Antibody replacements against a phage head-tail adaptor: questions and answers

The target is the phage head-tail adaptor from Mahella australiensis: MYWVVKAMDAIDAMIAATNNLIAENPSKISIHRTEYIEDENGGRKKVEITLPPFSGRLVPSAAKPQMVRDEAGGLVRASWTLIAPPEADIRVGSDVEDTFIVNGQTFKVVGVIYRKWHDQAYAIHAEAEVML

The starting design is an antibody Fv, with heavy and light chains each numbered sequentially: VH: QVQLQQSDAELVKPGASVKISCKASGYNIFFEFMHWVKQKPEQGLEWIGYITPLADLTKYNEKFKGKATLTADKSSSTAYMQLNSLTSEDSAVYFCKMEDGLYWGQGTTLTVSS VL: DIVMTQSQKFMSTSLGNRVSVTCKASQNVDDELAWFQQKPGQSPKTLIYSASNRASGVPDRFTGSGSGTDFTLTINNVQSEDLAEYFCQQSYSEPFTFGGGTKLEIK

Computed backbone of the complex, before any changes:
Amino acid sequence: MYWVVKAMDAIDAMIAATNNLIAENPSKISIHRTEYIEDENGGRKKVEITLPPFSGRLVPSAAKPQMVRDEAGGLVRASWTLIAPPEADIRVGSDVEDTFIVNGQTFKVVGVIYRKWHDQAYAIHAEAEVML
Amino acid sequence: QVQLQQSDAELVKPGASVKISCKASGYNIFFEFMHWVKQKPEQGLEWIGYITPLADLTKYNEKFKGKATLTADKSSSTAYMQLNSLTSEDSAVYFCKMEDGLYWGQGTTLTVSS
Amino acid sequence: DIVMTQSQKFMSTSLGNRVSVTCKASQNVDDELAWFQQKPGQSPKTLIYSASNRASGVPDRFTGSGSGTDFTLTINNVQSEDLAEYFCQQSYSEPFTFGGGTKLEIK
């Protein structure tokens, strides 16, 4: 008799590991969300909110070119990954813009990847770009 | 573009060990479930197990416990599978595969021959 | 172990036709089923995950259907590059077992 090894056992370990990884070098992340909604005349109106903070970890993006030149010719790292707990509320889309600030630098969320095991998220990897 | 590059084919004698590598370029495997799969000529595929370096967790198909050992090097974005006590039954093509992102390595052919 | 059965080892068809490759699980696997394509001399390529979701870059002519124990990969408008072997795999319960494969030949 063999037992069914439930995939959910791995999910708890992965969530805990995500939280431990964040705790090694955490940043306090407050998402500033700009939304564009349709007004009564068919135009667009801007709504801004700041979400409750969460603990995340900002690391260089492994998936994209790492350096660009700013207007002064200096090299700056353009692409970053924000590692977040699975319950964080981070969005990307045509009608929403999420930004956050770390060490005085503003970042724009340009992609959101849920890291999943059997359809349950254990981390969010938000791709972010420096706003210069 | 993400690519999984596996180590070269191996010809080894029975009783030896071999360590097959799987290096991800353009992606860091630390956050992945990296699977290993065996394919014998004219036969189907067998799941060997996975490693997830983030949680330092490995899982093995019971058939491969003691035969295969899965490890990973976080800094080089490389997963490894060591196969021990090789016999002719271990002659096969071995693949690494990312759980997410749908990428397979090119395969590593292992031939165990006297 | 959950046994995955692909009852057809070989199938022949003509360009432009529709073919269906079947896969039967010995136990319920919900929608935790993937389909792979392996062309001669190449590594497998993921076509379908979660029974019906097309992987990125996979043509619309590949569709997956089914749930529970009975699953189907349908190839519409078969092209010459579809000459390959097709495998299913369940990921519901470890070990994550594969079907025996179905070789598609084009007349």
């Amino acid at each position: 008799m063999y037992w069914v090894v439930k995939a959910m056992d791995a999910i708890d370990a992965m969530i805990a590991a995500t939280n431990n990884l964040i705790a090694e070098n955490p940043s306090k992340i407050s998402i500033h969300r700009t939304e564009y909604i349709e007004d009564e005349n068919g135009g667009r109106k801007k709504v801004e909110i700041t979400l409750p903070p969460f603990s995340g970890r900002l690391v260089p993006s492994a998936a994209k070119p790492q350096m660009v030149r700013d207007e002064a010719g200096g090299l700056v790292r353009a692409s970053w990954t924000l590692i977040a707990p699975p319950e964080a509320d981070i969005r990307v889309g045509s009608d929403v813009e999420d930004t956050f600030i770390v060490n005085g630098q503003t970042f724009k969320v340009v992609g959101v990847i849920y890291r999943k095991w059997h359809d349950q998220a254990y981390a969010i990897h938000a791709e972010a770009e420096v706003m210069l | 573009q993400v690519q999984l590059q596996q180590s070269d084919a191996e010809l080894v004698k029975p009783g030896a060990s071999v360590k097959i590598s799987c290096k991800a370029s353009g992606y860091n495997i630390f956050f992945e479930f990296m699977h290993w799969v065996k394919q014998k000529p004219e036969q189907g595929l067998e799941w060997i197990g996975y490693i997830t370096p983030l949680a330092d967790l490995t899982k093995y198909n019971e058939k491969f416990k003691g035969k295969a050992t899965l490890t990973a090097d976080k800094s080089s974005s490389t997963a490894y599978m060591q196969l021990n006590s090789l016999t002719s039954e271990d002659s096969a093509v071995y693949f690494c595969k990312m759980e997410d992102g749908l990428y397979w390595g090119q395969g590593t052919t292992l031939t165990v021959s006297s | 172990d959950i046994v995955m059965t692909q009852s057809q080892k070989f199938m022949s068809t003509s360009l432009g036709n529709r073919v269906s490759v079947t896969c039967k699980a010995s136990q319920n696997v919900d929608d935790e089923l993937a389909w792979f394509q392996q062309k001669p001399g190449q590594s497998p390529k993921t076509l379908i995950y979660s029974a019906s979701n097309r992987a990125s870059g996979v043509p619309d002519r590949f569709t997956g259907s089914g749930s529970g124990t009975d699953f189907t990969l349908t190839i519409n408008n078969v092209q010459s590059e579809d000459l390959a072997e097709y495998f299913c795999q369940q990921s519901y319960s470890e070990p994550f077992t594969f079907g025996g494969g179905t070789k598609l030949e084009i007349k």

All structures and outcomes here are computed, drawn from a model's own judgement of the interface, and none is a laboratory measurement.

What happens when light p.Glu32Phe, in CDR-L1, puts an aromatic ring where an acid stands?
Result: The predicted effect is negative, and the starting design remains the running best. Light Glu32 makes a hydrogen bond to target His118 and also rests against it. Phe32 still touches His118 but cannot keep the side-chain hydrogen bond. Losing the acid's charge and polarity beside a histidine is a likely reason.

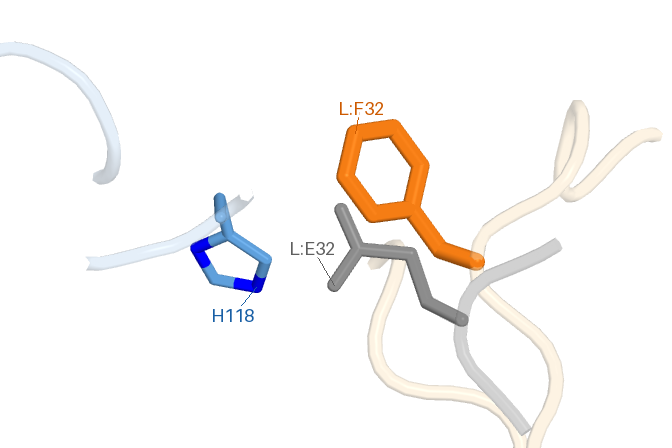
Light p.Glu32Phe at target His118, with the old side chain gray, the new one orange and the target blue. Here and below, any dashes link polar atoms that lie close in one sampled model; the text counts only contacts that most of the models share.

Can three replacements work together: heavy p.Thr52Leu + heavy p.Leu54Phe, both in CDR-H2, + light p.Ser93Tyr in CDR-L3?
Result: The modelled interface improves, and this candidate becomes the running best. Heavy Leu52 keeps Thr52's contact with target Met14. Heavy Phe54 gives up Leu54's contacts with Met14 and Leu21, keeps Ala17 and Tyr122, and adds Thr18. Light Tyr93 lies against target Val4 and Lys6, where Ser93 made only slight contact with Val4 and Val5. Elsewhere, two heavy-chain hydrogen bonds disappear: Tyr27 to target Arg115, and the Phe31 backbone to target Tyr122. Larger nonpolar or aromatic surfaces may help, but this test cannot divide the credit among the three.

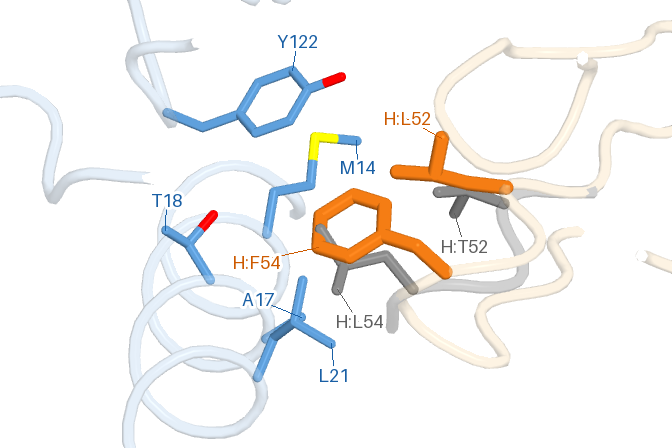
Heavy p.Thr52Leu and p.Leu54Phe near target Met14, Ala17, Thr18, Leu21 and Tyr122.

Does the running best need its new tyrosine, or can light p.Tyr93Ser restore the original CDR-L3 residue?
Result: The replacement is predicted to be strongly deleterious, so Tyr93 stays. Its ring covers target Val4 and Lys6; the position of Ser93 is too uncertain in the model for its contacts to be read. Serine's small size probably leaves less surface to bury. This reversal isolates light Tyr93 as a predicted contributor alongside the two heavy-chain changes, whose separate shares remain unknown.

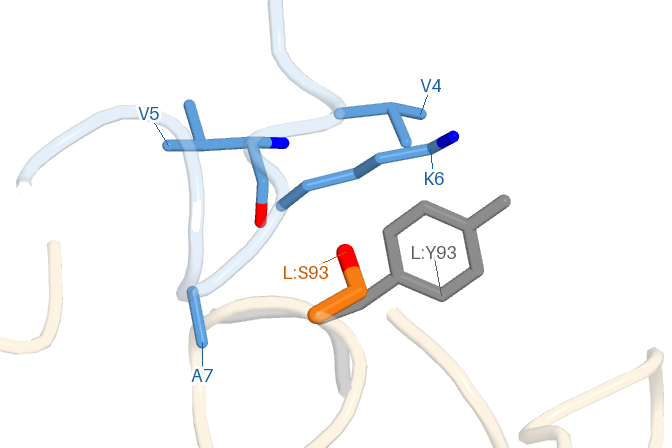
Light p.Tyr93Ser near target Val4, Val5, Lys6 and Ala7, with the variant laid onto the earlier design's pose.

In CDR-H2, what does heavy p.Tyr50Arg do by exchanging an aromatic side chain for a positively charged one?
Result: The modelled interface deteriorates greatly, and Tyr50 is retained. Both Tyr50 and Arg50 touch target Trp117. The candidate even gains a hydrogen bond from the heavy Phe31 backbone to target Tyr122, plus contacts from heavy His35 to Trp117 and heavy Leu52 to Tyr122. It loses the contact between light Glu94 and target Val5. The contacts do not account for so large a decline; a charged chain may simply suit this aromatic neighbourhood less well than tyrosine.

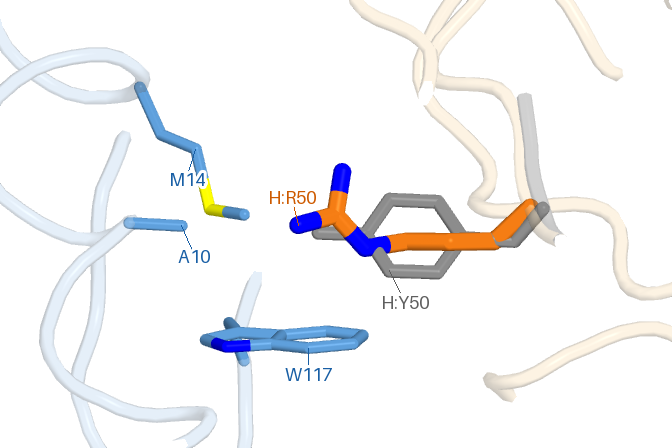
Heavy p.Tyr50Arg near target Ala10, Met14 and Trp117.

How does heavy p.Leu52His, a polar ring in place of a nonpolar chain in CDR-H2, fare?
Result: A large negative effect is predicted, and the running best keeps Leu52. That leucine rests on target Met14, a nonpolar helix residue. His52 has no reliably placed position in the model, so no replacement contact can be claimed. Histidine's greater polarity is a plausible reason for the poorer match.

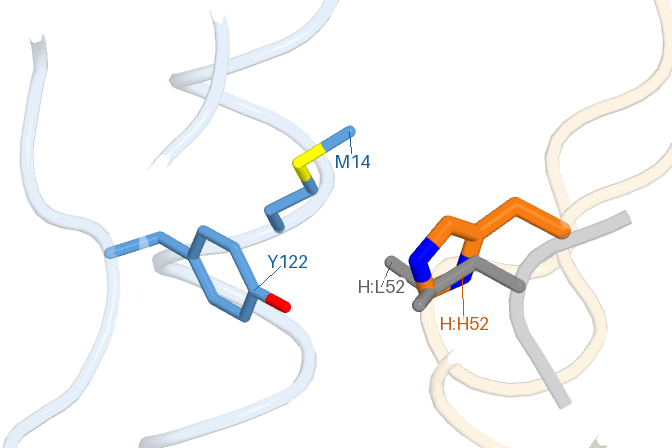
Heavy p.Leu52His near target Met14 and Tyr122.

Is an aromatic ring needed at the end of this part of CDR-L3, or will light p.Phe96Pro serve?
Result: The replacement is predicted to be highly deleterious, and Phe96 remains. Phe96 touches target Ala7 and Trp117, whereas Pro96 keeps no stable contact with the target. Light Glu32 also loses its packing against target His118, although the heavy Phe31 backbone gains a hydrogen bond to target Arg115. The loss of a large aromatic surface beside Trp117 probably matters.

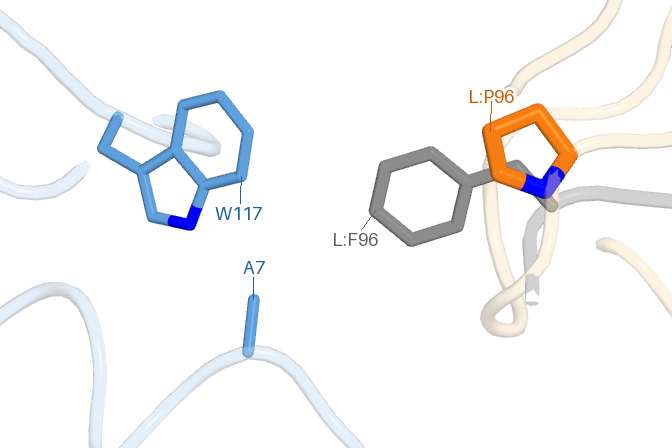
Light p.Phe96Pro near target Ala7 and Trp117.

Can a branched, nonpolar side chain stand in for an aromatic one in CDR-H1, as in heavy p.Phe31Ile?
Result: The predicted effect is strongly negative, so the candidate is set aside. Phe31 lies against target Leu21, Ile83 and His125. Ile31 is nonpolar too, but the model does not settle where it sits, leaving its contacts unknown. Isoleucine lacks an aromatic ring, which may be what this pocket misses.

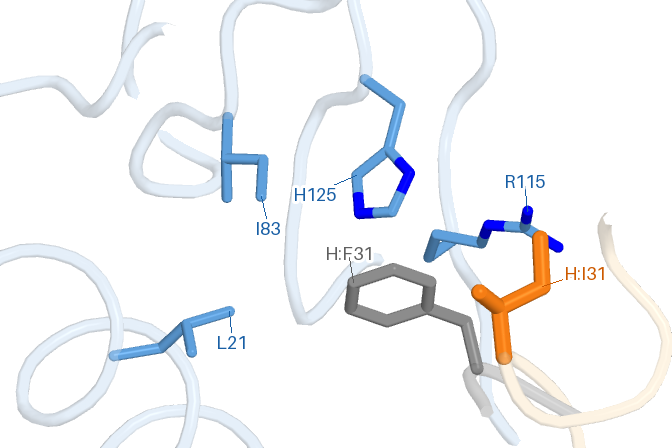
Heavy p.Phe31Ile near target Leu21, Ile83, Arg115 and His125, with the variant laid onto the earlier design's pose.

What if heavy p.Phe54Asn brings a small polar side chain to CDR-H2?
Result: The modelled interface becomes much worse, and Phe54 is kept. The phenylalanine touches target Ala17, Thr18 and Tyr122. Asn54 has no dependable position from which to read contacts. Its smaller, more polar side chain is likely a poor substitute for a broad nonpolar ring.

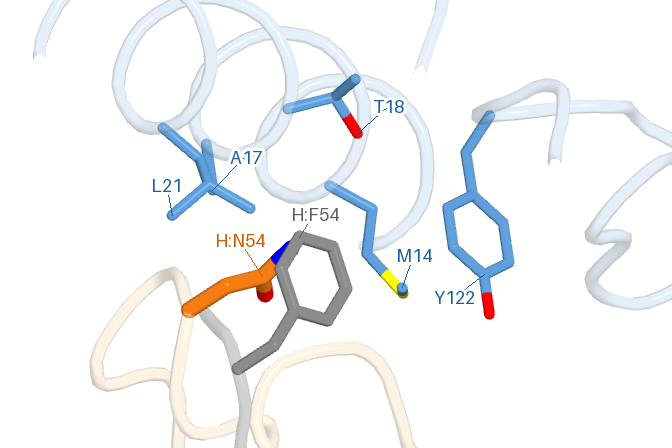
Heavy p.Phe54Asn near target Met14, Ala17, Thr18, Leu21 and Tyr122.

Heavy p.Phe31His keeps a ring in CDR-H1 but makes it polar; is the ring enough?
Result: It is predicted to be markedly deleterious, and the running best does not change. His31 still touches target His125, and its backbone gains a hydrogen bond to target Tyr122, but the contacts with target Leu21 and Ile83 are gone. Heavy His35 gains contact with target Trp117. Histidine's polarity probably suits the nonpolar neighbours poorly. Together with the isoleucine candidate, this suggests that the position favors a side chain both aromatic and nonpolar.

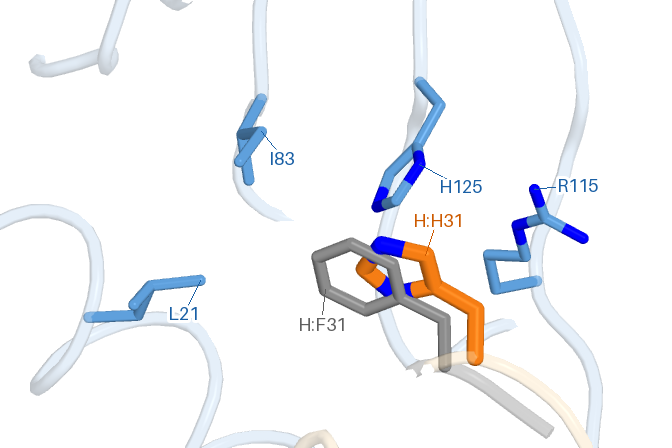
Heavy p.Phe31His near target Leu21, Ile83, Arg115 and His125.

Could light p.Tyr92Asp, which replaces an aromatic residue with an acid in CDR-L3, change the balance?
Result: The predicted effect is positive, and Asp92 enters the running best. Tyr92 rests on target Lys6, while Asp92 forms a salt bridge with that lysine. The backbone hydrogen bond between position 92 and target Ala7 is present in both. Pairing opposite charges is the likely source of the gain.

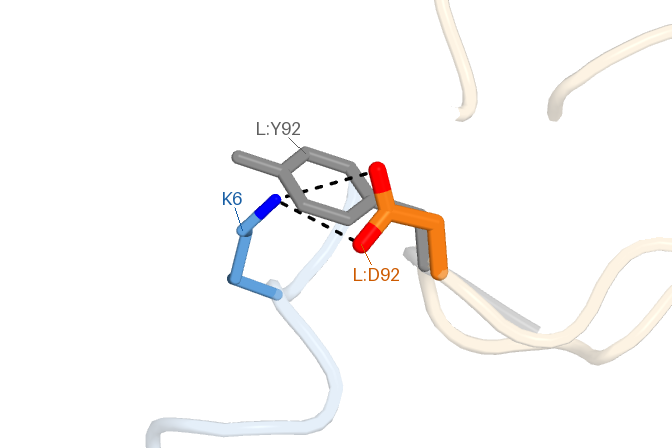
Light p.Tyr92Asp at target Lys6.

With Asp92 in place, how is heavy p.Phe54Thr in CDR-H2 judged?
Result: A large deterioration is predicted, and Phe54 stays. In this running best Phe54 touches target Ala17 and Tyr122. Thr54 is not placed with enough certainty to list contacts. Like asparagine, threonine is smaller and more polar than phenylalanine, a probable disadvantage here.

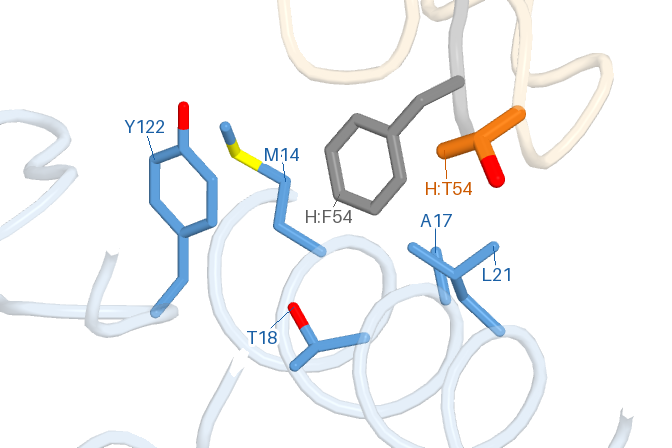
Heavy p.Phe54Thr near target Met14, Ala17, Thr18, Leu21 and Tyr122.

Would light p.Glu32Arg in CDR-L1 benefit from reversing the charge?
Result: No; the modelled interface declines sharply, and Glu32 is retained. Arg32 looks well connected: its side chain hydrogen-bonds to the backbone of target His118, touches that residue and forms a salt bridge with target Asp119. Light Ser91 gains a backbone hydrogen bond to His118, and heavy Glu99 gains contact with target Trp117. These contacts do not explain the decline. Both replacements tried here remove the acid, so its negative charge near His118 may be what matters.

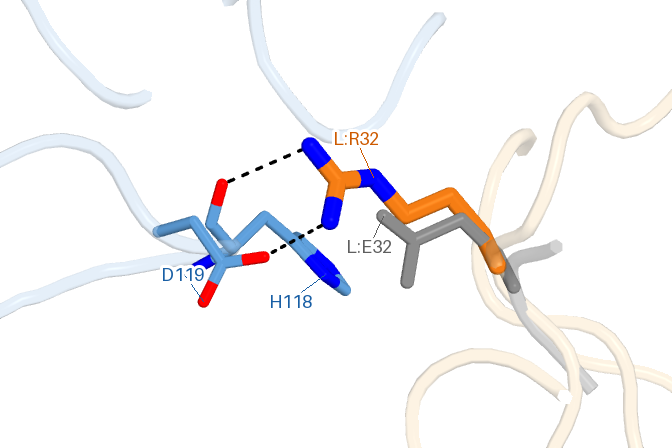
Light p.Glu32Arg near target His118 and Asp119.

Does a larger aromatic side chain help in CDR-H1, as in heavy p.Phe33Trp?
Result: The replacement is predicted to be strongly deleterious, and Phe33 carries on. Phe33 touches target Met14, Trp117 and Tyr122; Trp33 keeps the first two and loses Tyr122. Heavy Leu57 also loses Met14. Against this, the heavy Phe31 backbone gains hydrogen bonds to target Arg115 and Tyr122, and heavy Glu99 gains contact with Trp117. Tryptophan's extra bulk may be hard to accommodate.

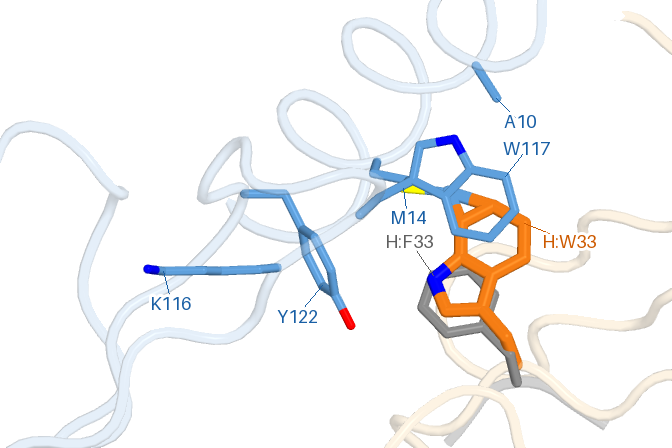
Heavy p.Phe33Trp near target Ala10, Met14, Lys116, Trp117 and Tyr122.

Might a longer polar chain succeed in CDR-H2, with heavy p.Phe54Gln?
Result: The predicted effect is again strongly negative, and the running best is unchanged. Phe54's contacts with target Ala17 and Tyr122 have no readable counterpart, because Gln54 is poorly defined in the model. Glutamine is longer than asparagine but still polar, so length alone does not appear to rescue the position.

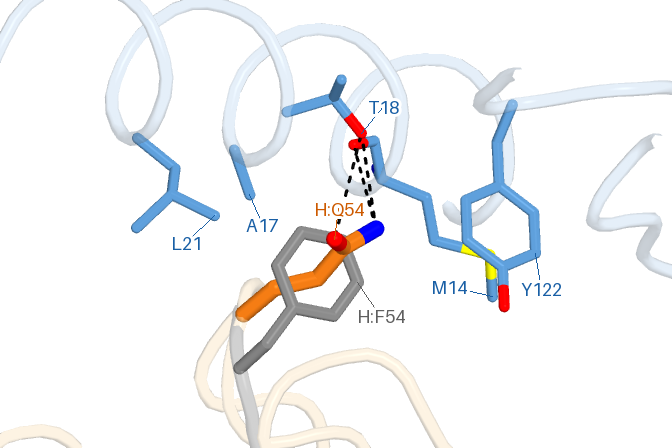
Heavy p.Phe54Gln near target Met14, Ala17, Thr18, Leu21 and Tyr122.

Heavy p.Phe31Ile returns, now in a background containing light Asp92; does the new setting alter the answer?
Result: The modelled interface still deteriorates severely, so Phe31 is kept. Here Phe31 touches target Leu21 and His125, while Ile31 once more lacks a trustworthy position. The repeated outcome fits the idea that a nonpolar side chain without an aromatic ring is insufficient.

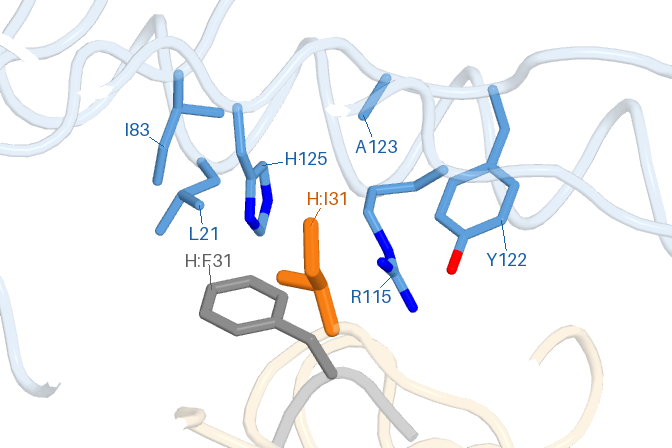
Heavy p.Phe31Ile near target Leu21, Ile83, Arg115, Tyr122, Ala123 and His125.

If polar chains are one kind of test in CDR-H2, what does the bulkier aromatic of heavy p.Phe54Trp show?
Result: It is predicted to be highly deleterious, and Phe54 holds its place. Trp54 touches target Thr18, Leu21, Tyr122 and Ala123, but loses Ala17. Its neighbours shift: heavy Phe31 exchanges Leu21 for target Arg115, heavy Leu52 exchanges Met14 for Tyr122, and heavy Tyr50 gains Met14. More contacts do not bring a better prediction; excess size is a possible reason.

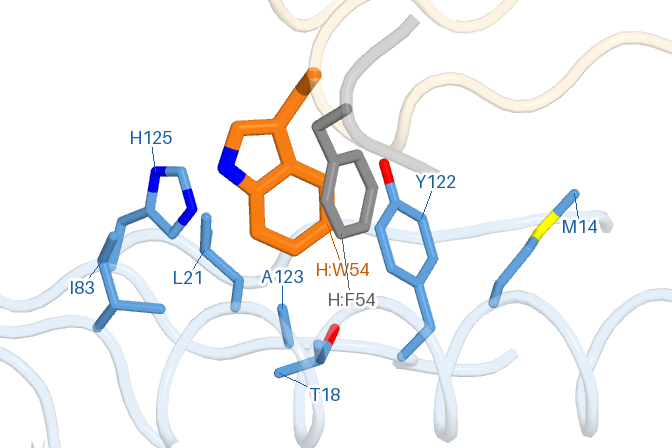
Heavy p.Phe54Trp near target Met14, Thr18, Leu21, Ile83, Tyr122, Ala123 and His125.

What follows when heavy p.Phe33Leu makes this CDR-H1 side chain smaller and removes its ring?
Result: The replacement is predicted to be beneficial, and Leu33 joins the running best. Leu33 keeps contact with target Trp117 but loses Met14 and Tyr122. Heavy Phe31 gains contact with target Ile83, and heavy Glu99 with Trp117. The direct contacts alone would not foretell a gain; a smaller nonpolar side chain may fit better, in keeping with the poor showing of tryptophan.

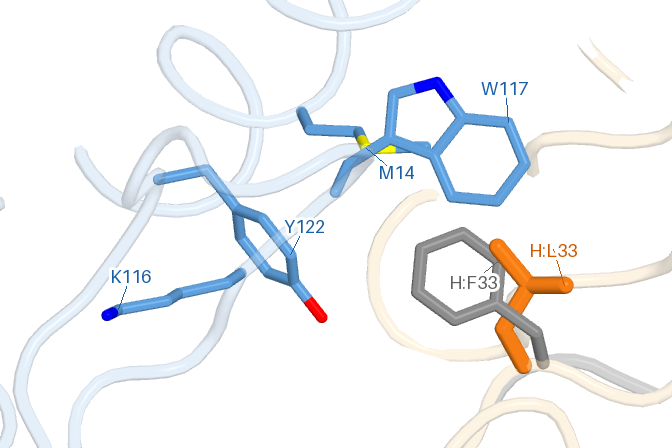
Heavy p.Phe33Leu near target Met14, Lys116, Trp117 and Tyr122.

The overall best is this last candidate, carrying heavy p.Phe33Leu + heavy p.Thr52Leu + heavy p.Leu54Phe + light p.Tyr92Asp + light p.Ser93Tyr, with a large predicted improvement over the start: VH: QVQLQQSDAELVKPGASVKISCKASGYNIFFELMHWVKQKPEQGLEWIGYILPFADLTKYNEKFKGKATLTADKSSSTAYMQLNSLTSEDSAVYFCKMEDGLYWGQGTTLTVSS VL: DIVMTQSQKFMSTSLGNRVSVTCKASQNVDDELAWFQQKPGQSPKTLIYSASNRASGVPDRFTGSGSGTDFTLTINNVQSEDLAEYFCQQSDYEPFTFGGGTKLEIK

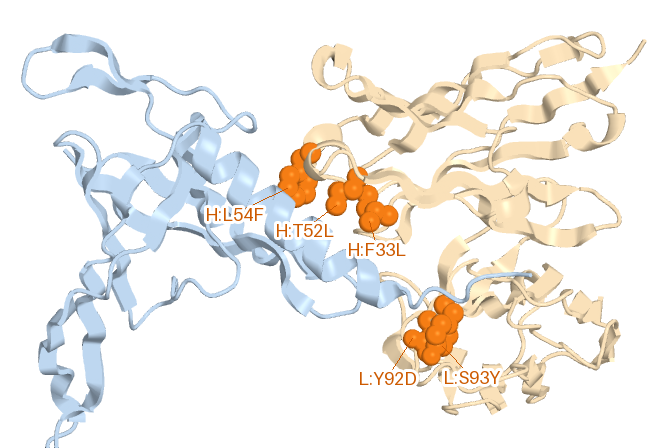
The whole final complex, with the target pale blue, the binder pale orange and the side chains that differ from the start as orange spheres.

What does this target want from a binder? On the heavy chain, the predictions favor phenylalanine at 31, near target Leu21, Ile83 and His125; isoleucine and histidine both fare badly. At 33 they favor leucine over phenylalanine, and disfavor tryptophan. Tyr50 beside target Trp117 is preferred to arginine, and Leu52 on target Met14 to histidine. Phe54, near target Ala17 and Tyr122, is preferred to asparagine, threonine, glutamine and tryptophan. Whether Leu52 and Phe54 each improve on the original residues remains open, since they arrive together with light Tyr93.

On the light chain, the predictions favor an acid at 32 beside target His118, aspartate at 92 to pair with target Lys6, tyrosine at 93 over Val4 and Lys6, and phenylalanine at 96 against Ala7 and Trp117. They advise against polar replacements at the nonpolar heavy-chain contacts, oversized rings at heavy 33 and 54, loss of the acid at light 32, and loss of the aromatic surface at light 93 or 96. Counting contacts is not enough: several candidates gain them and are still predicted to be worse.